The starting design is a 124-residue nanobody modelled against an ECF-subfamily sigma-24 subunit of bacterial RNA polymerase.

Target: MDLRTKHTELVRRAIKQDEAAFEQLILLHNEQLYRTAYVYVKNEQDALDVVQETVYKAFISIGQVKEPKYFVTWLTKILIRNCYRVLNQQTAVADLIEQIPVKESSREEHLDLIDALSHLRKEYRDVLVLFYFHDVPMKEIASFIGITLNTVKTYLRRGREELKKQLGGLDYVEARSSKGV

Starting design: QVQLVESGGGLVQTGDSLRLSCAASGRTSSIYSMGWFRQAPGKERELVAAISVRTGVTYYADFAKGRFTISRDNAKNMLYLRMSSLKPEDTAVYYCAASTRRIFGVIESTYSYWGQGTQVTVSS

The predicted pose of the binder on its target:
């Protein structure tokens, strides 16, 4: 069965307040929502809290989604907004050096991808996350951020270049840039 | 607090079926998701299947699809895993787990309550 057709059908049902369809949709996105949240807040419990609030806000607001094809972008907007709210709270309360947990990571000597992403400018980080983690089309990224398509392309290029410097090589960035887009 | 006790493990042969049970007690009204995890010797623990208490929506790992069925008896606070067409690679300690977070728990870190585990061994 075509997974994209199933996803679109679940979105349509969730827009009409089908709770089981909504939970199945979130099930498809849970892992990526959590990984994205962790990039921003670098704390397991805060990341779970961000995902929980994101799911709650999405549940009460999914009727706002005009067409199923915008669901992923719409959900990711809520997620990133919640990430920045929590990140700003962490910054205001603590002057700490964060230690990033390393699970099943390679034994490489350079910075972890999550740490590298967290050090990027907001604009580069957001564009890279939307494009590579959530497969948001560049046109929708442009609309979400309020910039031109050409600026999205520039931010992706600059973001990849900065990641390359942070990671000491091409291992992570080239592999991801070859996903066919 | 929530307490979980598994049962139903044992030694079976390739192709056999087995049903695992998990009794939940304590503050069970706070449970949002329940799931089965397994850990084979020398391997990391992995999700087998999960169920949403509120909606009954289920999730299955790829290796479990078509062979395993998760179900819950709300009245008895029991979670079940029916396993069929068992293979030697299904040999593991199976854990019952519960989450009180208000997200459907397919990520291991959402689960705060764990049983002691029950051994399932599938011989050739």
């Amino acid at each position: 069965m075509d997974l994209r057709t199933k996803h679109t059908e679940l979105v349509r049902r969730a827009i009409k307040q089908d709770e089981a369809a909504f939970e199945q949709l979130i099930l498809l996105h849970n892992e990526q929502l959590y990984r994205t949240a962790y990039v921003y807040v670098k704390n397991e419990q805060d990341a779970l809290d961000v995902v929980q609030e994101t799911v709650y806000k999405a549940f009460i607001s999914i009727g706002q989604v005009k067409e199923p094809k915008y669901f992923v972008t719409w959900l990711t907007k809520i997620l990133i907004r919640n990430c920045y709210r929590v990140l700003n709270q962490q910054t205001a309360v603590a002057d700490l050096i964060e230690q990033i947990p390393v699970k099943e990571s390679s034994r490489e000597e350079h910075l972890d991808l999550i740490d590298a992403l967290s050090h990027l400018r907001k604009e580069y980080r957001d564009v890279l996350v939307l494009f590579y983690f959530h497969d948001v089309p560049m046109k929708e990224i442009a609309s979400f951020i309020g910039i031109t398509l050409n600026t999205v392309k520039t931010y992706l290029r600059r973001g990849r270049e900065e990641l390359k410097k942070q990671l000491g090589g091409l291992d992570y960035v080239e592999a991801r840039s070859s996903k066919g887009v | 607090q929530v307490q979980l006790v598994e049962s139903g493990g044992g030694l079976v042969q390739t192709g056999d079926s087995l049903r695992l049970s998990c009794a939940a007690s304590g503050r069970t009204s706070s449970i949002y998701s329940m799931g089965w995890f397994r850990q084979a010797p020398g391997k990391e623990r992995e999700l087998v299947a999960a169920i949403s208490v509120r909606t009954g929506v289920t999730y299955y790992a790829d290796f479990a699809k078509g062979r395993f069925t998760i179900s819950r008896d709300n009245a008895k606070n029991m979670l079940y895993l029916r396993m069929s067409s068992l293979k030697p690679e299904d040999t593991a300690v199976y854990y019952c787990a519960a989450s009180t977070r208000r997200i459907f728990g397919v990520i291991e870190s959402t689960y705060s309550y764990w049983g002691q585990g029950t051994q399932v061994t599938v011989s050739s």

Residues are numbered sequentially along each chain, without an antibody numbering scheme. The nanobody sits on a helical surface, with Y32 of CDR1 and S52, R54 and T55 of CDR2 gathered around target E23. CDR3 covers target L27, Y34, L48, V51 and V55, and its R101 forms a salt bridge with target D49. All structures and effects described here come from computation, and none from experiment. Each candidate is compared with the template, the best design up to that point.

Changing V to T at position 57, in CDR2, is predicted to be severely damaging. V57 rests against target A20 and Q24, whereas the candidate has no reliable pose. Threonine has nearly the same shape but a hydroxyl in place of a methyl, which suggests that this contact needs to be nonpolar.

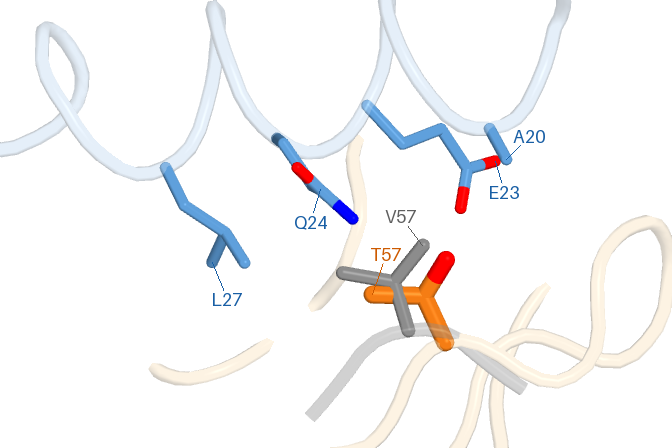
V to T at position 57 near target A20, E23, Q24 and L27, with the old side chain gray, the new one orange and target residues blue. Here and below, any dashes link polar atoms that lie close in one sampled model; the text goes by what most predictions agree on, which may be fewer bonds.

With S to R at position 52, the candidate comes out far behind in the prediction. S52 hydrogen-bonds to target E23, and with arginine the binder cannot be placed with confidence. The charge complements E23, but the long side chain probably lacks room.

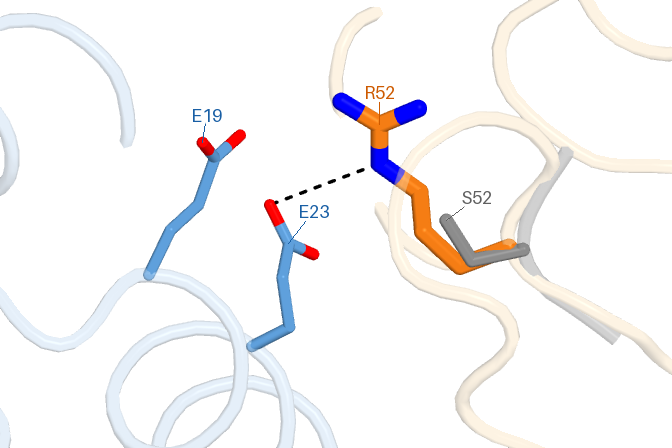
S to R at position 52, beside target E19 and E23.

Y to G at position 59, also in CDR2, is predicted to be damaging. The tyrosine lies against target L27. Glycine removes that hydrophobic cover, a likely reason why the pose becomes uncertain.

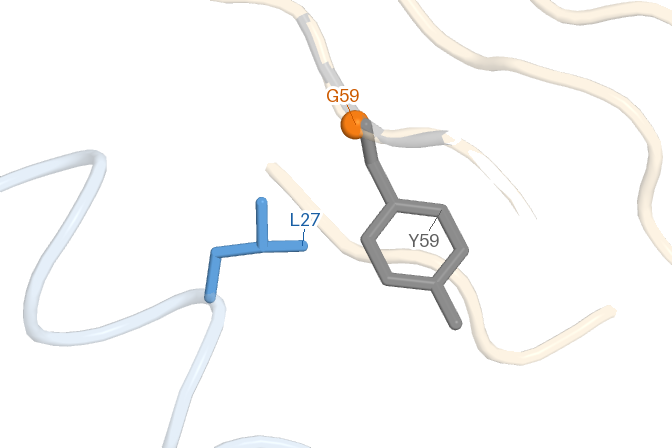
Y to G at position 59, with target L27.

In CDR3, I to Q at position 107 falls far behind in the prediction. I107 packs against target E31 and Y34, and no dependable pose remains without it. A flexible polar amide is presumably a poor partner for the Y34 ring.

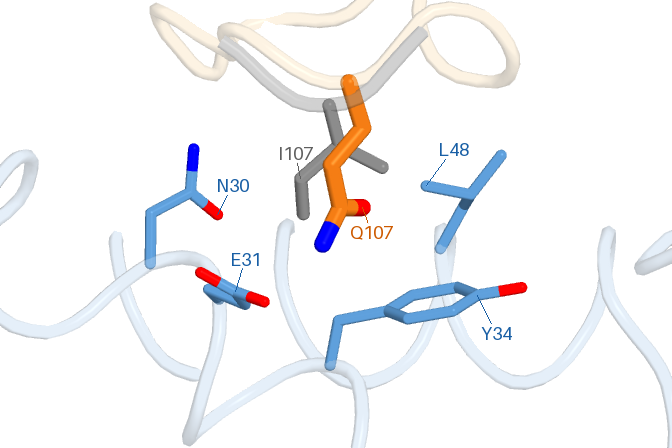
I to Q at position 107, among target N30, E31, Y34 and L48.

T to K at position 110 is predicted to be highly damaging. T110 only grazes target L48, and the lysine candidate has no settled pose. So slight a contact does not explain the result, although an effect on the shape of CDR3 is possible.

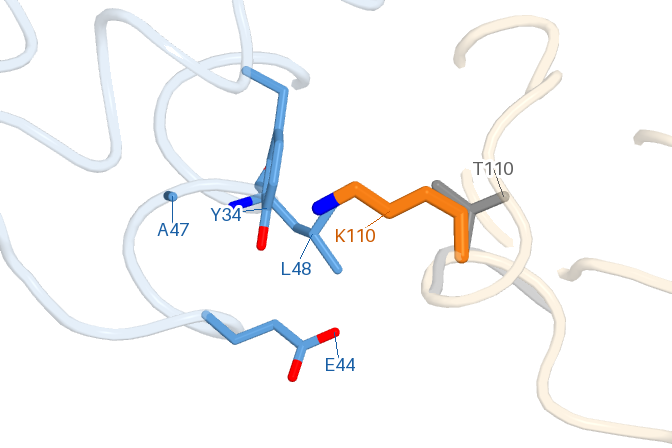
T to K at position 110, laid onto the earlier design's pose, near target Y34, E44, A47 and L48.

The prediction puts R to E at position 54 far behind the template. R54 forms salt bridges with target E19 and E23, while the candidate finds no convincing placement. Glutamate brings a negative charge to this acidic patch, so repulsion is a plausible cause.

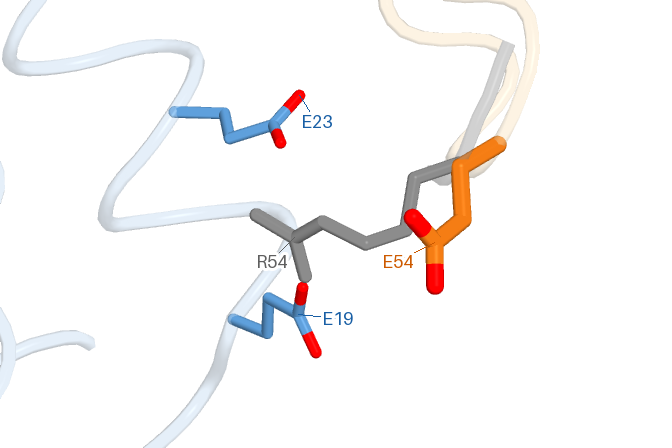
R to E at position 54, facing target E19 and E23.

Y to E at position 59 is predicted to do heavy damage. The pose is again uncertain once the ring on target L27 is gone. A carboxylate beside a leucine appears to cost more than having no side chain there.

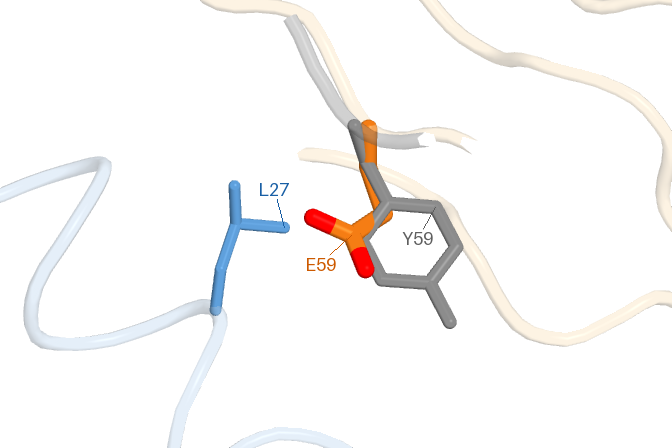
Y to E at position 59, next to target L27.

V to S at position 57 comes out far behind in the prediction. The valine's packing on target A20 and Q24 gives way to an unresolved pose. Serine is both smaller and more polar, and together with threonine it points to a need for nonpolar contact.

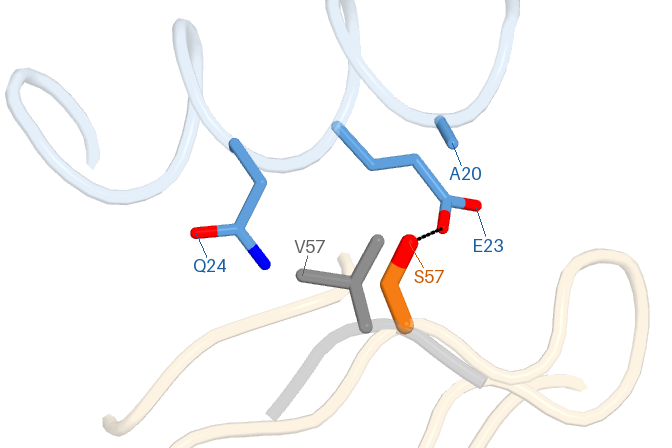
V to S at position 57, with target A20, E23 and Q24.

For F to R at position 104, the predicted damage is large. F104 lies on target L27 and hydrogen-bonds through its backbone to target N30, but the candidate cannot be docked reliably. Arginine retains that backbone, so the likelier problem is a charge replacing a hydrophobic ring.

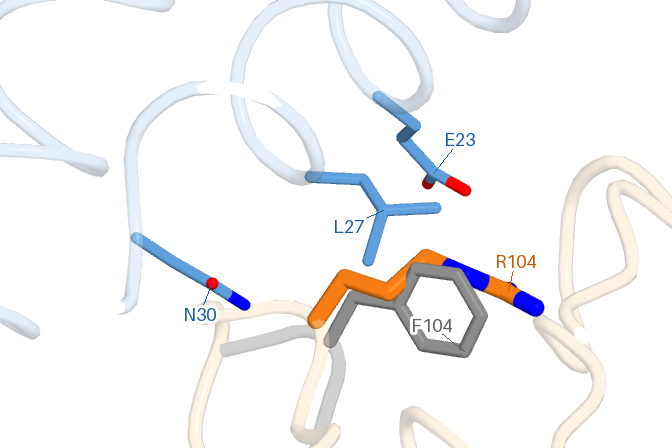
F to R at position 104, near target E23, L27 and N30.

A candidate with Y to I at position 59 comes out behind in the prediction. Isoleucine is hydrophobic, yet it too leaves the pose in doubt. With the glycine and glutamate results, this suggests that covering target L27 takes the reach or flat face of the tyrosine.

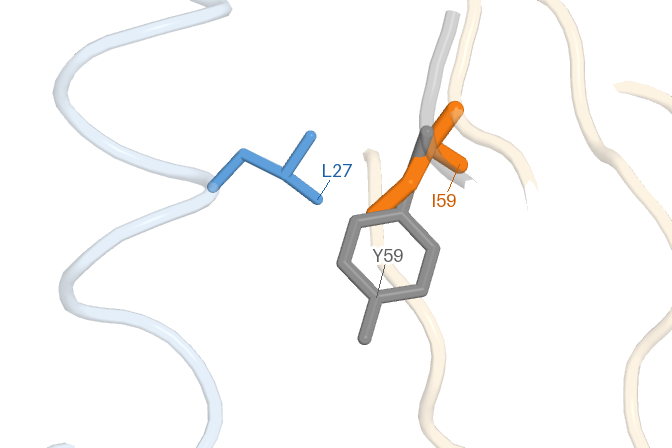
Y to I at position 59, beside target L27.

In CDR2, T to I at position 55 is predicted to be strongly damaging. T55 both packs against and hydrogen-bonds to target E23, and the candidate lacks a trustworthy pose. Isoleucine removes the hydroxyl and adds bulk, either of which could be responsible.

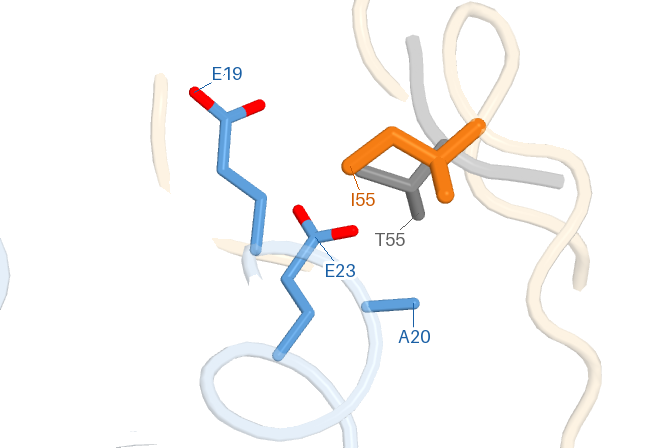
T to I at position 55, laid onto the earlier design's pose, near target E19, A20 and E23.

S to V at position 109, in CDR3, is predicted to be advantageous. S109 contacts and hydrogen-bonds to target E44. Valine gives up the bond but still touches E44 and also reaches target Y34 and L48. The added hydrophobic packing seems to outweigh the lost bond, and this candidate becomes the template.

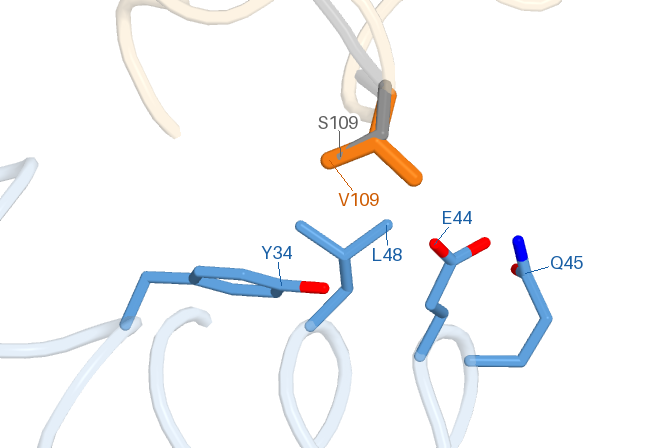
S to V at position 109, among target Y34, E44, Q45 and L48.

G to L at position 105 comes out far ahead in the prediction. The glycine makes no consistent target contact, whereas leucine packs against target V51, probably filling unused hydrophobic space. Neighboring contacts shift as well. The backbone hydrogen bond to target N30 passes from binder F104 to V106, I107 gains contact with N30, and binder Y32 loses its hydrogen bond to target E23. The change is carried forward with V109.

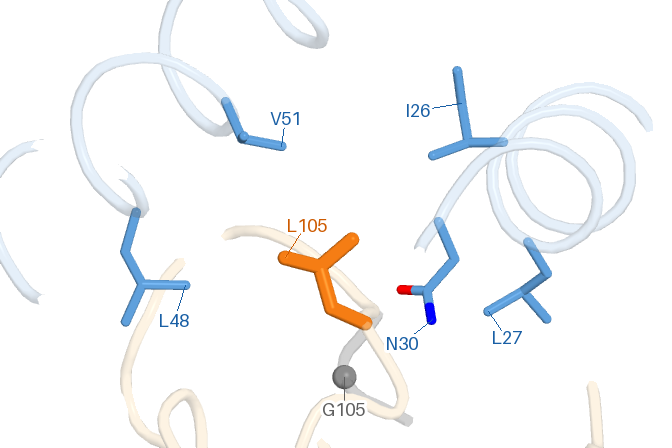
G to L at position 105, surrounded by target I26, L27, N30, L48 and V51.

On this template, R to Y at position 54 is predicted to be tolerated, with essentially no gain or loss. The arginine now forms a salt bridge only with target E19, and tyrosine makes no lasting contact. That salt bridge therefore seems dispensable here. The template keeps R54.

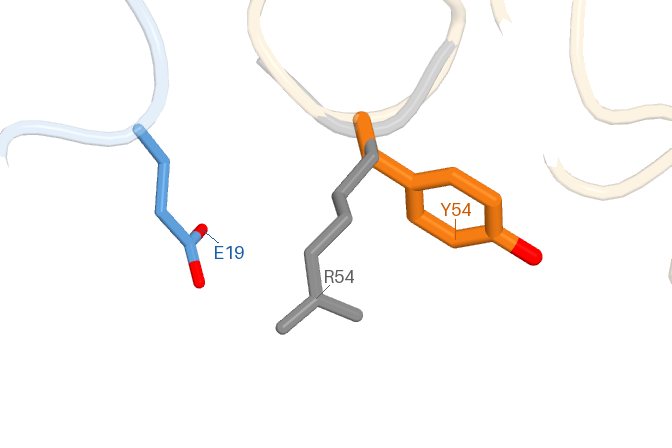
R to Y at position 54, with target E19.

T to R at position 55 leaves the candidate far behind in the prediction. T55 packs against target E19, A20 and E23 and hydrogen-bonds to E23. Arginine still touches E19 and forms salt bridges with both glutamates, while binder I107 gains contact with target E31. However, binder S52 loses its bond to E23, R54 its salt bridge to E19, and V57 its contact with A20. As with isoleucine, a larger side chain lacking the hydroxyl seems to fit poorly, here apparently displacing its neighbors.

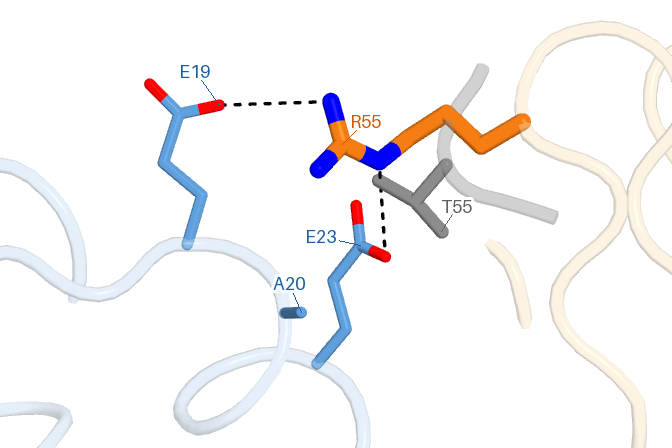
T to R at position 55, near target E19, A20 and E23.

R to H at position 54 comes out about level in the prediction. Histidine replaces the salt bridge to target E19 with a hydrogen bond and packing, and binder Y32 regains its bond to target E23. The template is unchanged. The results at this position suggest that avoiding an acid matters more than supplying a positive charge, although glutamate was tried on an earlier template.

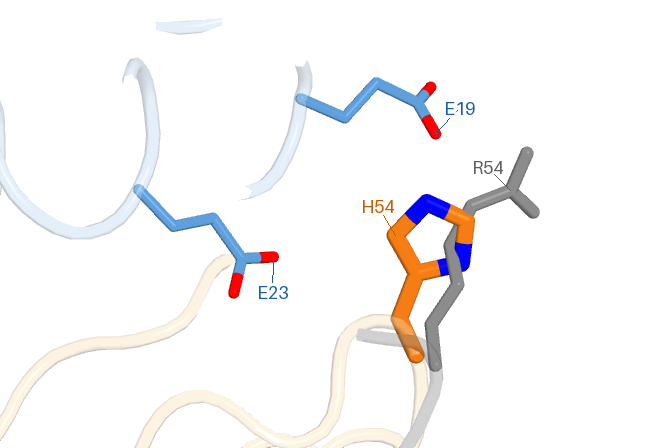
R to H at position 54, beside target E19 and E23.

The best design combines S to V at position 109 with G to L at position 105. It comes out far ahead of the starting design in the prediction, and its interface is modelled with confidence.

Best design: QVQLVESGGGLVQTGDSLRLSCAASGRTSSIYSMGWFRQAPGKERELVAAISVRTGVTYYADFAKGRFTISRDNAKNMLYLRMSSLKPEDTAVYYCAASTRRIFLVIEVTYSYWGQGTQVTVSS

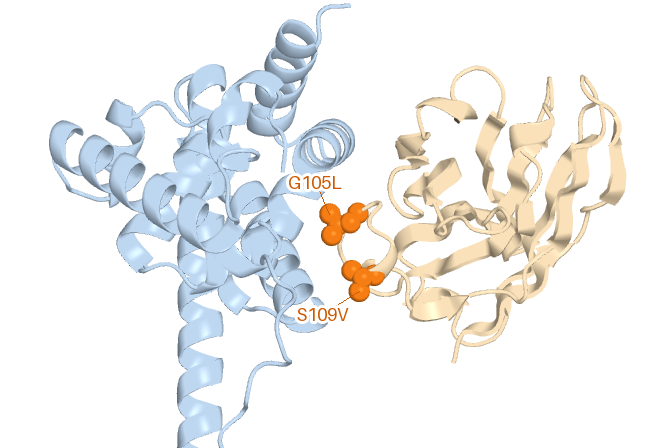
The whole final complex, with the target pale blue, the binder pale orange and the side chains that differ from the start as orange spheres.

Against this target, the predictions favor hydrophobic CDR3 side chains: F104 on target L27, L105 on V51, I107 on Y34, and V109 on Y34 and L48. Binder R101, I103 and V106 also carry contacts in the model, but are never varied. In CDR2, the predictions favor the small hydroxyl-bearing S52 and T55 at target E23, nonpolar V57 against A20 and Q24, and aromatic Y59 over L27. Position 54 accepts arginine, tyrosine or histidine. They disfavor an acid at 54, larger side chains at 52 or 55, lysine at 110, and polar or charged replacements at 57, 59, 104 or 107. Although much of the site is acidic, the predicted gains come from covering its hydrophobic residues, and every added positive charge is predicted to be damaging.